The binder covers a long, mostly helical face of its target, a flagellar basal-body/hook protein C-terminal domain-containing protein from Alphaproteobacteria. Leucines, alanines and a few aromatic rings line this surface, with charged and polar side chains among them. The binder, a 69-residue minibinder, lays two helices along it.

Target sequence: MALERVLTTAVSGLKANAKKAQVSATNIVNQNTAGYKAVQVQTVSRNAGTFAGSNGKGSGVVAELVAGSQAVDVALEFTRLIEAEAAYKANAAVIRTSEEIQRKAVNLIA

Starting binder sequence: MSFEELRKEARELIKEIKEEFRSIRKALIALYKREKERAKENGGSPESTKKVRIIYFVARFFRSLIESI

Predicted structure:
């Protein structure tokens, strides 16, 4: 169902961007830790399936952690935080909208 | 999986994300306080002062994330 697919995609994006924000914050706070290398995050387009860690096929994104070989670039990490925040908020708005559409549809039938 | 079960799982995941973000923000505030004290010990050097401001800004981002859901 289209609404189910929209919700699944938005929640996968929320989770992925939450992870990206967490990783960037970790990189920033460890910038002066001896030997620390920035952890990279790749957003991979794949089937999100269920939210409970299913690896199904379809629309959605997953954040994958990649061990880095570079020192922390704080300016880059702030850019990634800002991007993750914007994407997170966009997905949160989609989730709120899909729940509102569902409530209206149920009320119309009832 | 029914749409109602999907909605319930989504709501639970959002709650878990909020709790994780609150924990991260709490840790960042604790780090901010420690680094602020270290900056005083270093005479307020530009590098130590910049680190303190960076930690504060990161904590603000997590507050914004928590409030958006």
């Amino acid at each position: 169902m289209a609404l189910e697919r929209v919700l699944t995609t938005a929640v996968s994006g929320l989770k992925a961007n939450a992870k990206k924000a967490q990783v960037s914050a970790t990189n920033i706070v460890n910038q002066n830790t001896a030997g620390y290398k920035a952890v990279q995050v790749q957003t991979v387009s794949r089937n999100a399936g269920t939210f409970a860690g299913s690896n199904g096929k379809g629309s959605g994104v997953v954040a994958e952690l990649v061990a880095g070989s570079q020192a922390v670039d704080v300016a880059l990490e702030f850019t990634r935080l800002i991007e993750a925040e914007a994407a997170y908020k966009a997905n949160a708005a989609v989730i709120r909208t899909s729940e509102e559409i569902q409530r209206k549809a149920v009320n119309l039938i009832a | 999986m029914s749409f109602e079960e999907l909605r319930k799982e989504a709501r639970e995941l959002i709650k878990e994300i909020k709790e994780e973000f609150r924990s991260i923000r709490k840790a960042l505030i604790a780090l901010y306080k420690r680094e602020k004290e270290r900056a005083k010990e270093n005479g307020g050097s530009p590098e130590s002062t910049k680190k303190v401001r960076i930690i504060y800004f990161v904590a603000r981002f997590f507050r914004s994330l928590i409030e958006s859901i």

All structures and outcomes here come from a prediction model, and none has been tested experimentally. Each round mutates the baseline, meaning the best design so far, and is compared with it.

## Round 1: Phe3Pro and Glu9Arg

In the binder's first helix, Phe3 rests against target Leu3, Glu4, Leu7 and Gln102, while Glu9 grazes target Phe51 and Ala52. What happens with Phe3Pro and Glu9Arg together?

The pair is predicted to destabilize the complex severely, and is dropped. The model cannot place the binder with confidence, so there are no new contacts to read. Proline may disturb the helix, but this round cannot separate the two mutations.

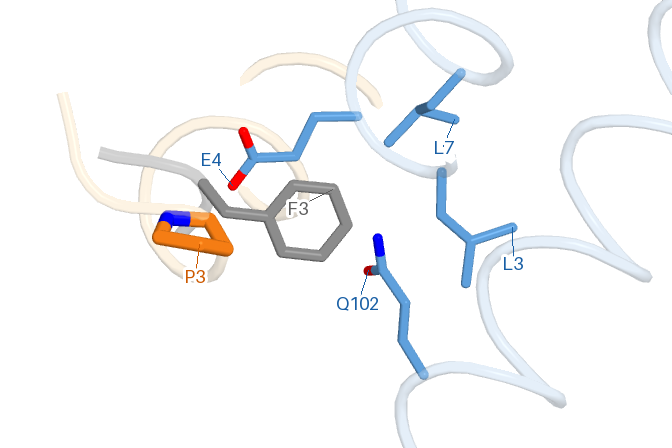
Phe3Pro, with the old side chain in gray, the new one in orange, and target Leu3, Glu4, Leu7 and Gln102 in blue. Throughout, dashed lines are the polar contacts of just the one model drawn; only those that persist from model to model count as bonds in the text.

## Round 2: Phe3Glu

Can the binder exchange that same ring, with its contacts around target Leu7, for an acid through Phe3Glu?

The mutation is predicted to be harmless, though no improvement, so the baseline stays. Glu3 only brushes target Leu3, while binder Arg7 gains a hydrogen bond to target Ser98. The ring's packing seems dispensable here, or the new bond may compensate.

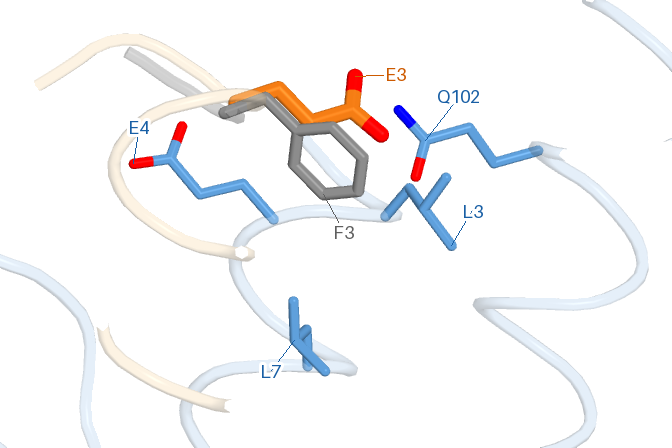
Phe3Glu beside target Leu3, Glu4, Leu7 and Gln102.

## Round 3: Leu13Met and Ser64Asp

Binder Leu13 leans on target Lys15, and Ser64, in the second helix, hydrogen-bonds to target Glu85 and Lys89. How do Leu13Met and Ser64Asp fare?

Predicted binding is about the same, and neither is kept. Met13 reaches target Val11 as well as Lys15. Asp64 brings its negative charge close to target Glu85, and binder Leu65 loses a backbone hydrogen bond to target Tyr88. Extra packing may offset a poorer polar fit.

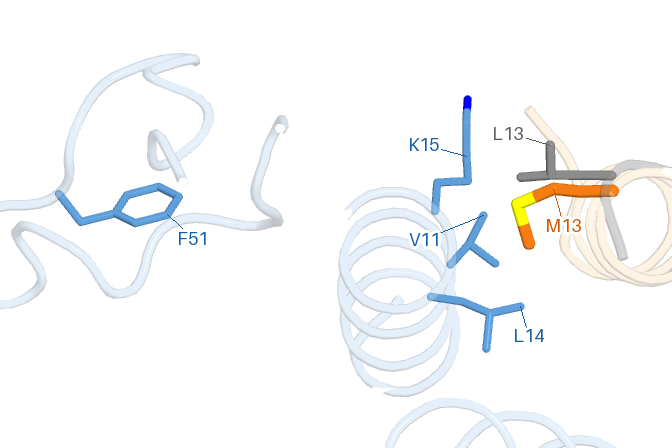
Leu13Met with target Val11, Leu14, Lys15 and Phe51.

## Round 4: Ser64Trp

What if Ser64Trp puts a large ring where the binder's serine bonds to target Glu85 and Lys89?

This design is predicted to bind more weakly and is set aside. No reliable bound arrangement emerges. Since aspartate was tolerated in round 3, bulk is a likelier problem than the loss of serine itself.

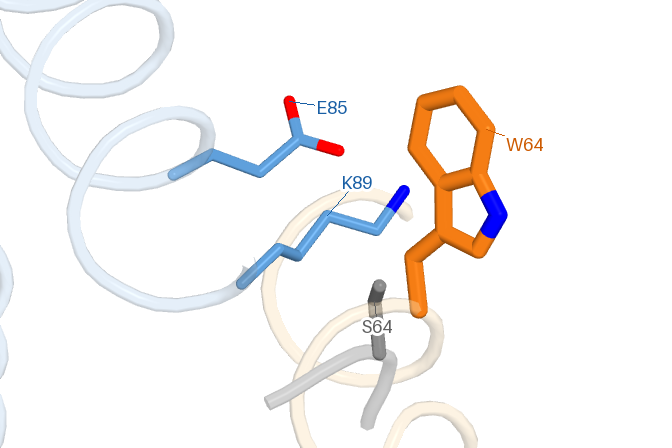
Ser64Trp next to target Glu85 and Lys89.

## Round 5: Glu9Ile

Binder Glu9 makes only glancing contact with target Phe51 and Ala52. Does a hydrophobic side chain, from Glu9Ile, suit that spot?

The mutation is predicted to be harmful, so Glu9 stays. Ile9 does settle against Phe51, and binder Leu28 meets target Val29, but binder Arg7 loses its salt bridge to target Glu99. That loss may contribute, a reminder that added packing need not mean a better complex.

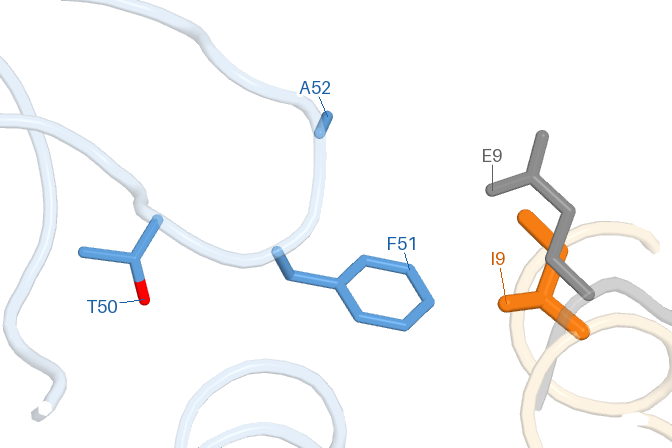
Glu9Ile near target Thr50, Phe51 and Ala52.

## Round 6: Leu6Ile and Ile14Glu

Binder Leu6 touches target Glu4, Leu7 and Phe51, and binder Ile14 lies against target Ile95. What do Leu6Ile and Ile14Glu do?

Together they are predicted to stabilize the complex, and both enter the baseline. Ile6 keeps Glu4 and Leu7 but lets go of Phe51. Glu14 forms a salt bridge with target Arg96, and binder Phe3 extends its contacts to target Ser98 and Glu99. Pairing an acid with that arginine is a plausible source of the gain, though neither mutation is tested alone.

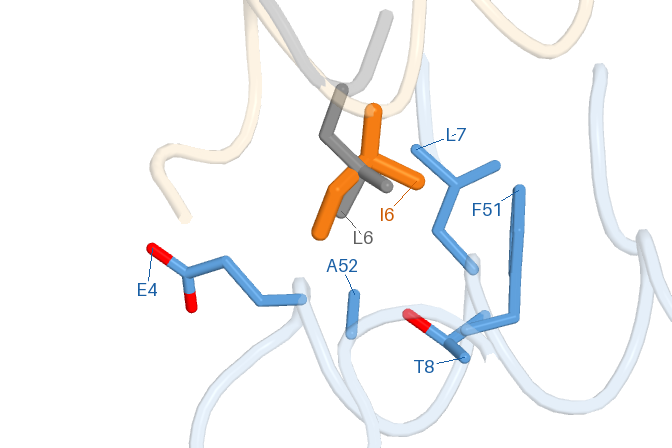
Leu6Ile among target Glu4, Leu7, Thr8, Phe51 and Ala52.

## Round 7: Ala10Pro and Ile17Leu

Within the binder's first helix, Ala10 just reaches target Val11, and Ile17 sits against target Leu14, Ala18 and Tyr88. How does the complex respond to Ala10Pro with Ile17Leu?

The design is predicted to bind far worse and is discarded. Leu17 keeps all three partners and Pro10 meets target Leu7 and Val11, but binder Phe3 comes away from target Leu3, Glu4 and Leu7. Proline cannot donate a backbone hydrogen bond, so it may bend the helix and displace its start.

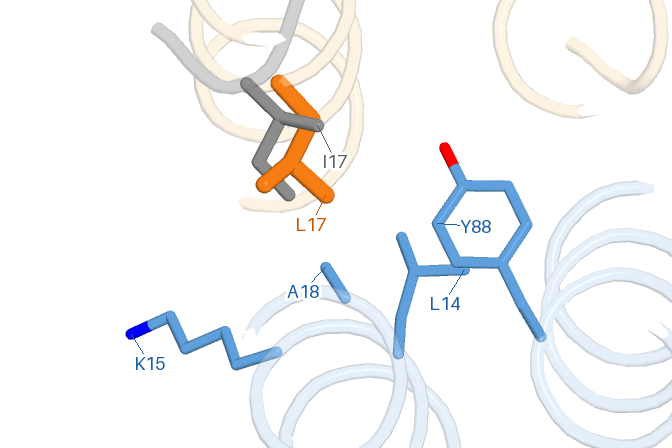
Ile17Leu with target Leu14, Lys15, Ala18 and Tyr88.

## Round 8: Ile6Glu and Ala27Ser

Binder Ile6 contacts target Glu4 and Leu7, whereas Ala27 has no lasting partner on the target. What follows from the polar mutations Ile6Glu and Ala27Ser?

Predicted stability hardly moves, and the baseline holds. Glu6 makes a salt bridge with target Lys57, perhaps repaying the lost packing, while Ser27 stays out of the interface.

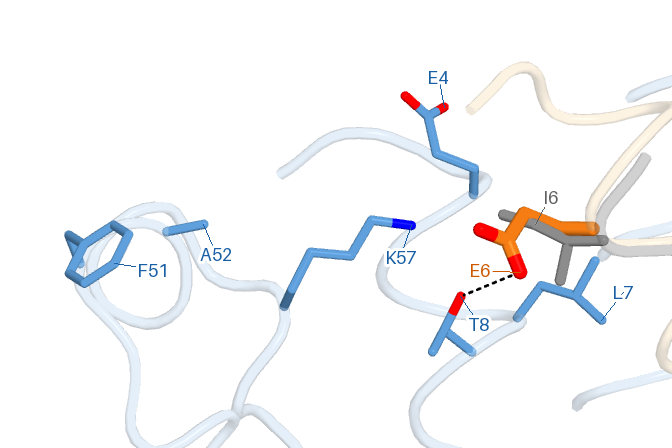
Ile6Glu with target Glu4, Leu7 and Lys57 among its neighbors.

## Round 9: Ser23Glu

Ser23, in the binder's first helix, makes no consistent contact with the target. Does adding a charge through Ser23Glu matter?

It is predicted to be harmless, and is not adopted. Glu23 finds no partner either, which probably explains the indifference.

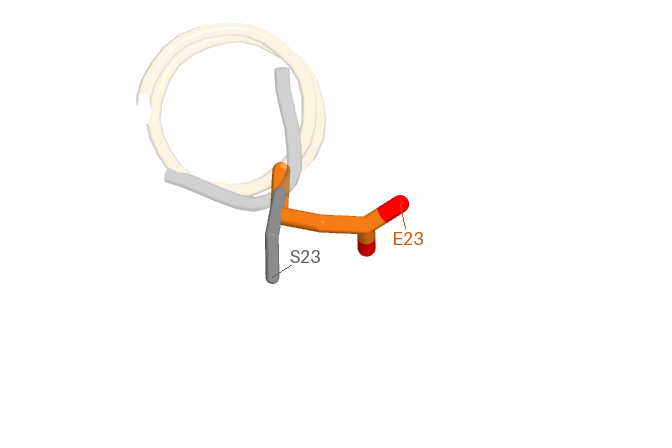
Ser23Glu, with no target residue close enough to draw.

## Round 10: Ile54Val

In the binder's second helix, Ile54 rests on target Phe78. What is the effect of removing one carbon with Ile54Val?

The design is predicted to bind about equally well, so Ile54 remains. Val54 still reaches Phe78, suggesting that either branched side chain can cover this ring.

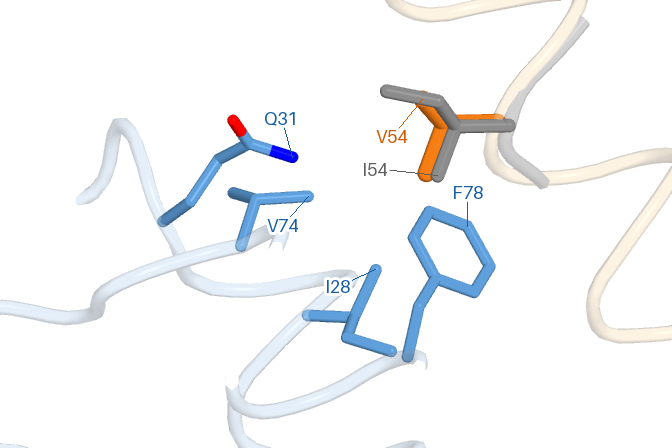
Ile54Val near target Ile28, Gln31, Val74 and Phe78.

## Round 11: Arg7Ile and Phe61Ile

Binder Arg7 lies along target Glu99, and Phe61 covers target Leu81, Ile82 and Glu85. What comes of combining Arg7Ile and Phe61Ile?

The pair is predicted to leave stability much as it was, and is not carried forward. Ile7 touches target Leu7 and Glu99, while Ile61 touches target Phe78, Leu81 and Glu85. Binder Leu65 loses its backbone hydrogen bond to target Tyr88. Both mutations could be neutral, or they could cancel.

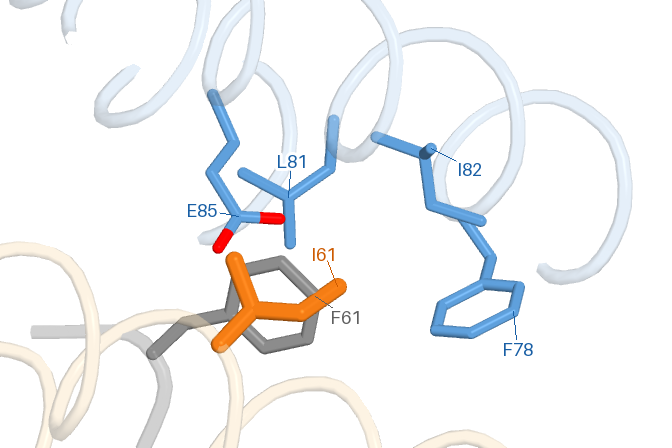
Phe61Ile against target Phe78, Leu81, Ile82 and Glu85.

## Round 12: Phe3Tyr and Ser68Asp

Binder Phe3 now touches target Leu3, Glu4, Leu7, Ser98, Glu99 and Gln102, and Ser68 sits against target Lys89. How do Phe3Tyr and Ser68Asp perform?

They are predicted to destabilize the complex badly, and both are dropped. Yet Tyr3 hydrogen-bonds to target Ser98, and Asp68 forms a salt bridge with Lys89. Elsewhere, binder Val58 leaves target Ala25 and Leu65 again loses its bond to target Tyr88, but both losses also occurred in round 11. The contacts do not explain this result.

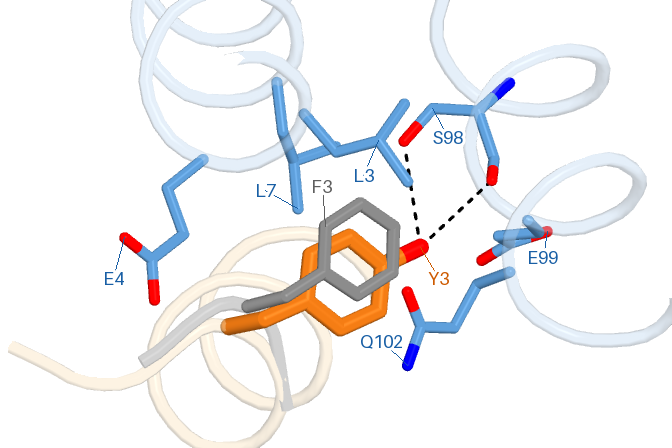
Phe3Tyr with target Leu3, Glu4, Leu7, Ser98, Glu99 and Gln102.

## Round 13: Phe61Ile

The binder's Phe61 still spans target Leu81, Ile82 and Glu85. What does Phe61Ile do on its own?

The design is predicted to bind more tightly and becomes the baseline. Ile61 keeps Leu81 and Glu85 while giving up Ile82. A smaller hydrophobic side chain may let the helices sit together more comfortably. The result also suggests that Arg7Ile masked this benefit in round 11.

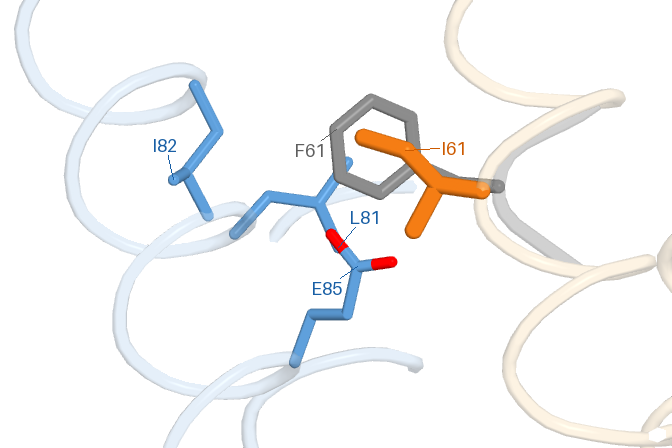
Phe61Ile beside target Leu81, Ile82 and Glu85.

## Round 14: Ile17Leu

Binder Ile17 meets target Leu14, Ala18 and Tyr88. How does Ile17Leu behave without the accompanying proline?

It is predicted to be harmless, leaving the baseline in place. Leu17 holds Leu14 and Ala18 but loses Tyr88, while binder Phe21 and Phe62 pick up target Gln22. This points to Ala10Pro as the likely trouble in round 7.

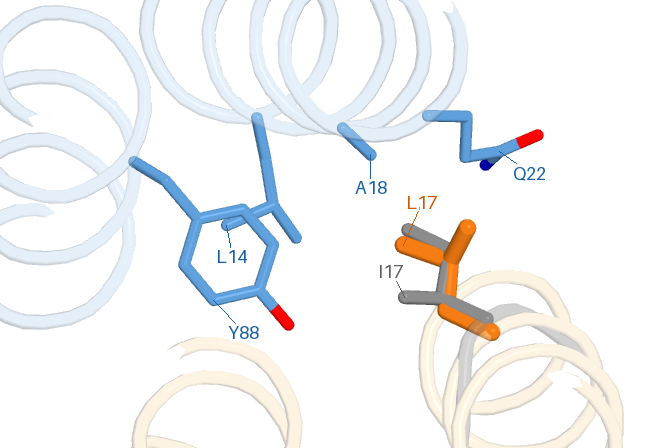
Ile17Leu with target Leu14, Ala18, Gln22 and Tyr88.

## Round 15: Ile17Leu and Ile55Leu

Binder Ile17 has those same three partners, while Ile55, in the second helix, has no regular target contact. What happens when Ile55Leu joins Ile17Leu?

No real change in binding is predicted, and both isoleucines stay. Leu17 again rests on target Leu14 and Ala18, and Leu55 only skims target Val29, probably too lightly to matter.

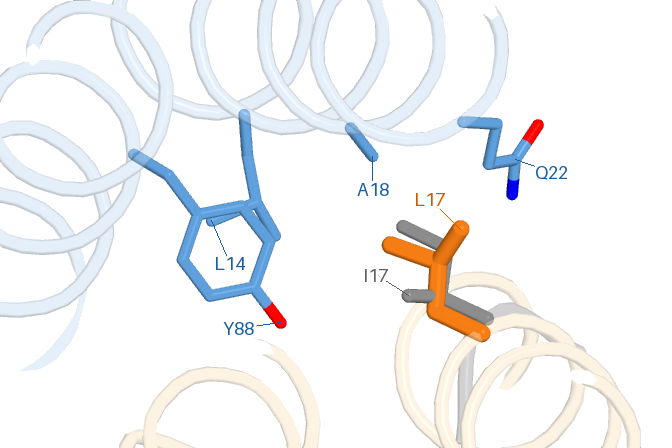
Ile17Leu, from the double mutant, near target Leu14, Ala18, Gln22 and Tyr88.

## Round 16: Lys50Arg

Lys50, also in the binder's second helix, has no steady partner on the target. Does Lys50Arg make a difference?

The mutation is predicted to be neutral and is not kept. Arg50 preserves the charge and likewise stays clear of the target, so there seems little to gain or lose.

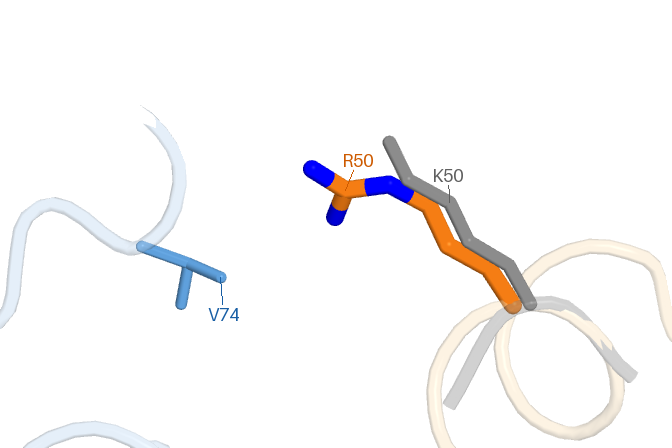
Lys50Arg with target Val74.

## Round 17: Ile6Asp

Binder Ile6 lies against target Glu4 and Leu7. How does the short acid introduced by Ile6Asp fit there?

Predicted binding stays level, and Ile6 is retained. Asp6 touches target Glu4 and Thr8 and forms a salt bridge with target Lys57. That attraction may balance the lost Leu7 contact and the repulsion from Glu4.

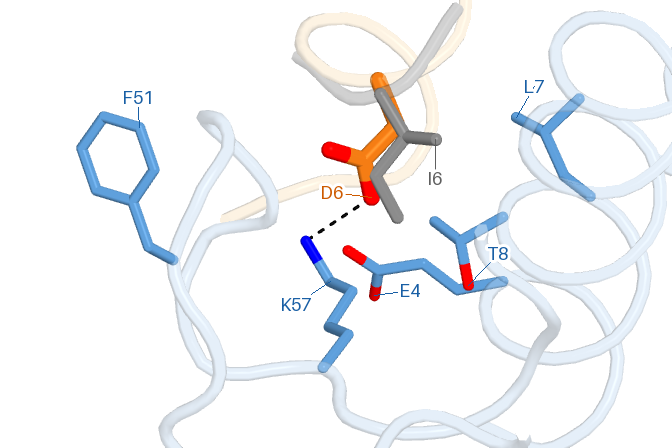
Ile6Asp among target Glu4, Leu7, Thr8, Phe51 and Lys57.

## Round 18: Phe3Pro

Binder Phe3 bridges the target's Leu3, Glu4 and Leu7 on one side and Ser98, Glu99 and Gln102 on the other. What does Phe3Pro do alone?

It is predicted to bind worse, and Phe3 stays. Pro3 retains only Leu3 and Glu4. Glutamate shed most of the ring's contacts without penalty on the earlier baseline, so proline's rigid backbone may matter more than the missing packing.

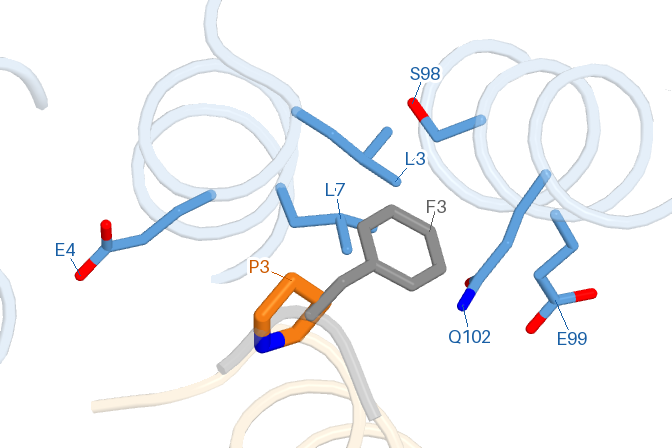
Phe3Pro with target Leu3, Glu4, Leu7, Ser98, Glu99 and Gln102.

## What this target wants

The best design comes from round 13 and carries Leu6Ile, Ile14Glu and Phe61Ile. It is predicted to bind far better than the starting design, with a confidently modelled interface.

Final binder sequence: MSFEEIRKEARELEKEIKEEFRSIRKALIALYKREKERAKENGGSPESTKKVRIIYFVARIFRSLIESI

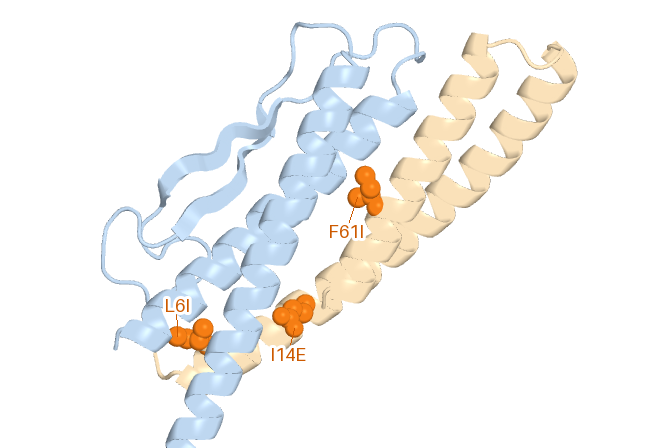
The final complex, with the target in pale blue, the binder in pale orange and the side chains that differ from the start as orange spheres.

The predictions favor a hydrophobic core on both binder helices. On the first, isoleucine or leucine at 17 covers target Leu14 and Ala18, and Phe21 meets target Ala18 and Tyr88. On the second, Phe57, Val58, Phe62 and Leu65 cover target Phe78, Leu81, Ala21, Ala25 and Tyr88, though these binder positions were never varied. At binder position 61, isoleucine is favored over phenylalanine.

Around that core, the favored design pairs binder Glu14 with target Arg96, Arg11 with target Glu99, and a small Ser64 with target Glu85 and Lys89. Binder position 6 accepts isoleucine or an acid that reaches target Lys57, while the changes tried at 23, 27, 50, 54 and 55 matter little.

The predictions argue against proline at binder position 3 and probably 10, tryptophan at 64, isoleucine at 9, and the combination of Tyr3 with Asp68, however attractive its new polar contacts look.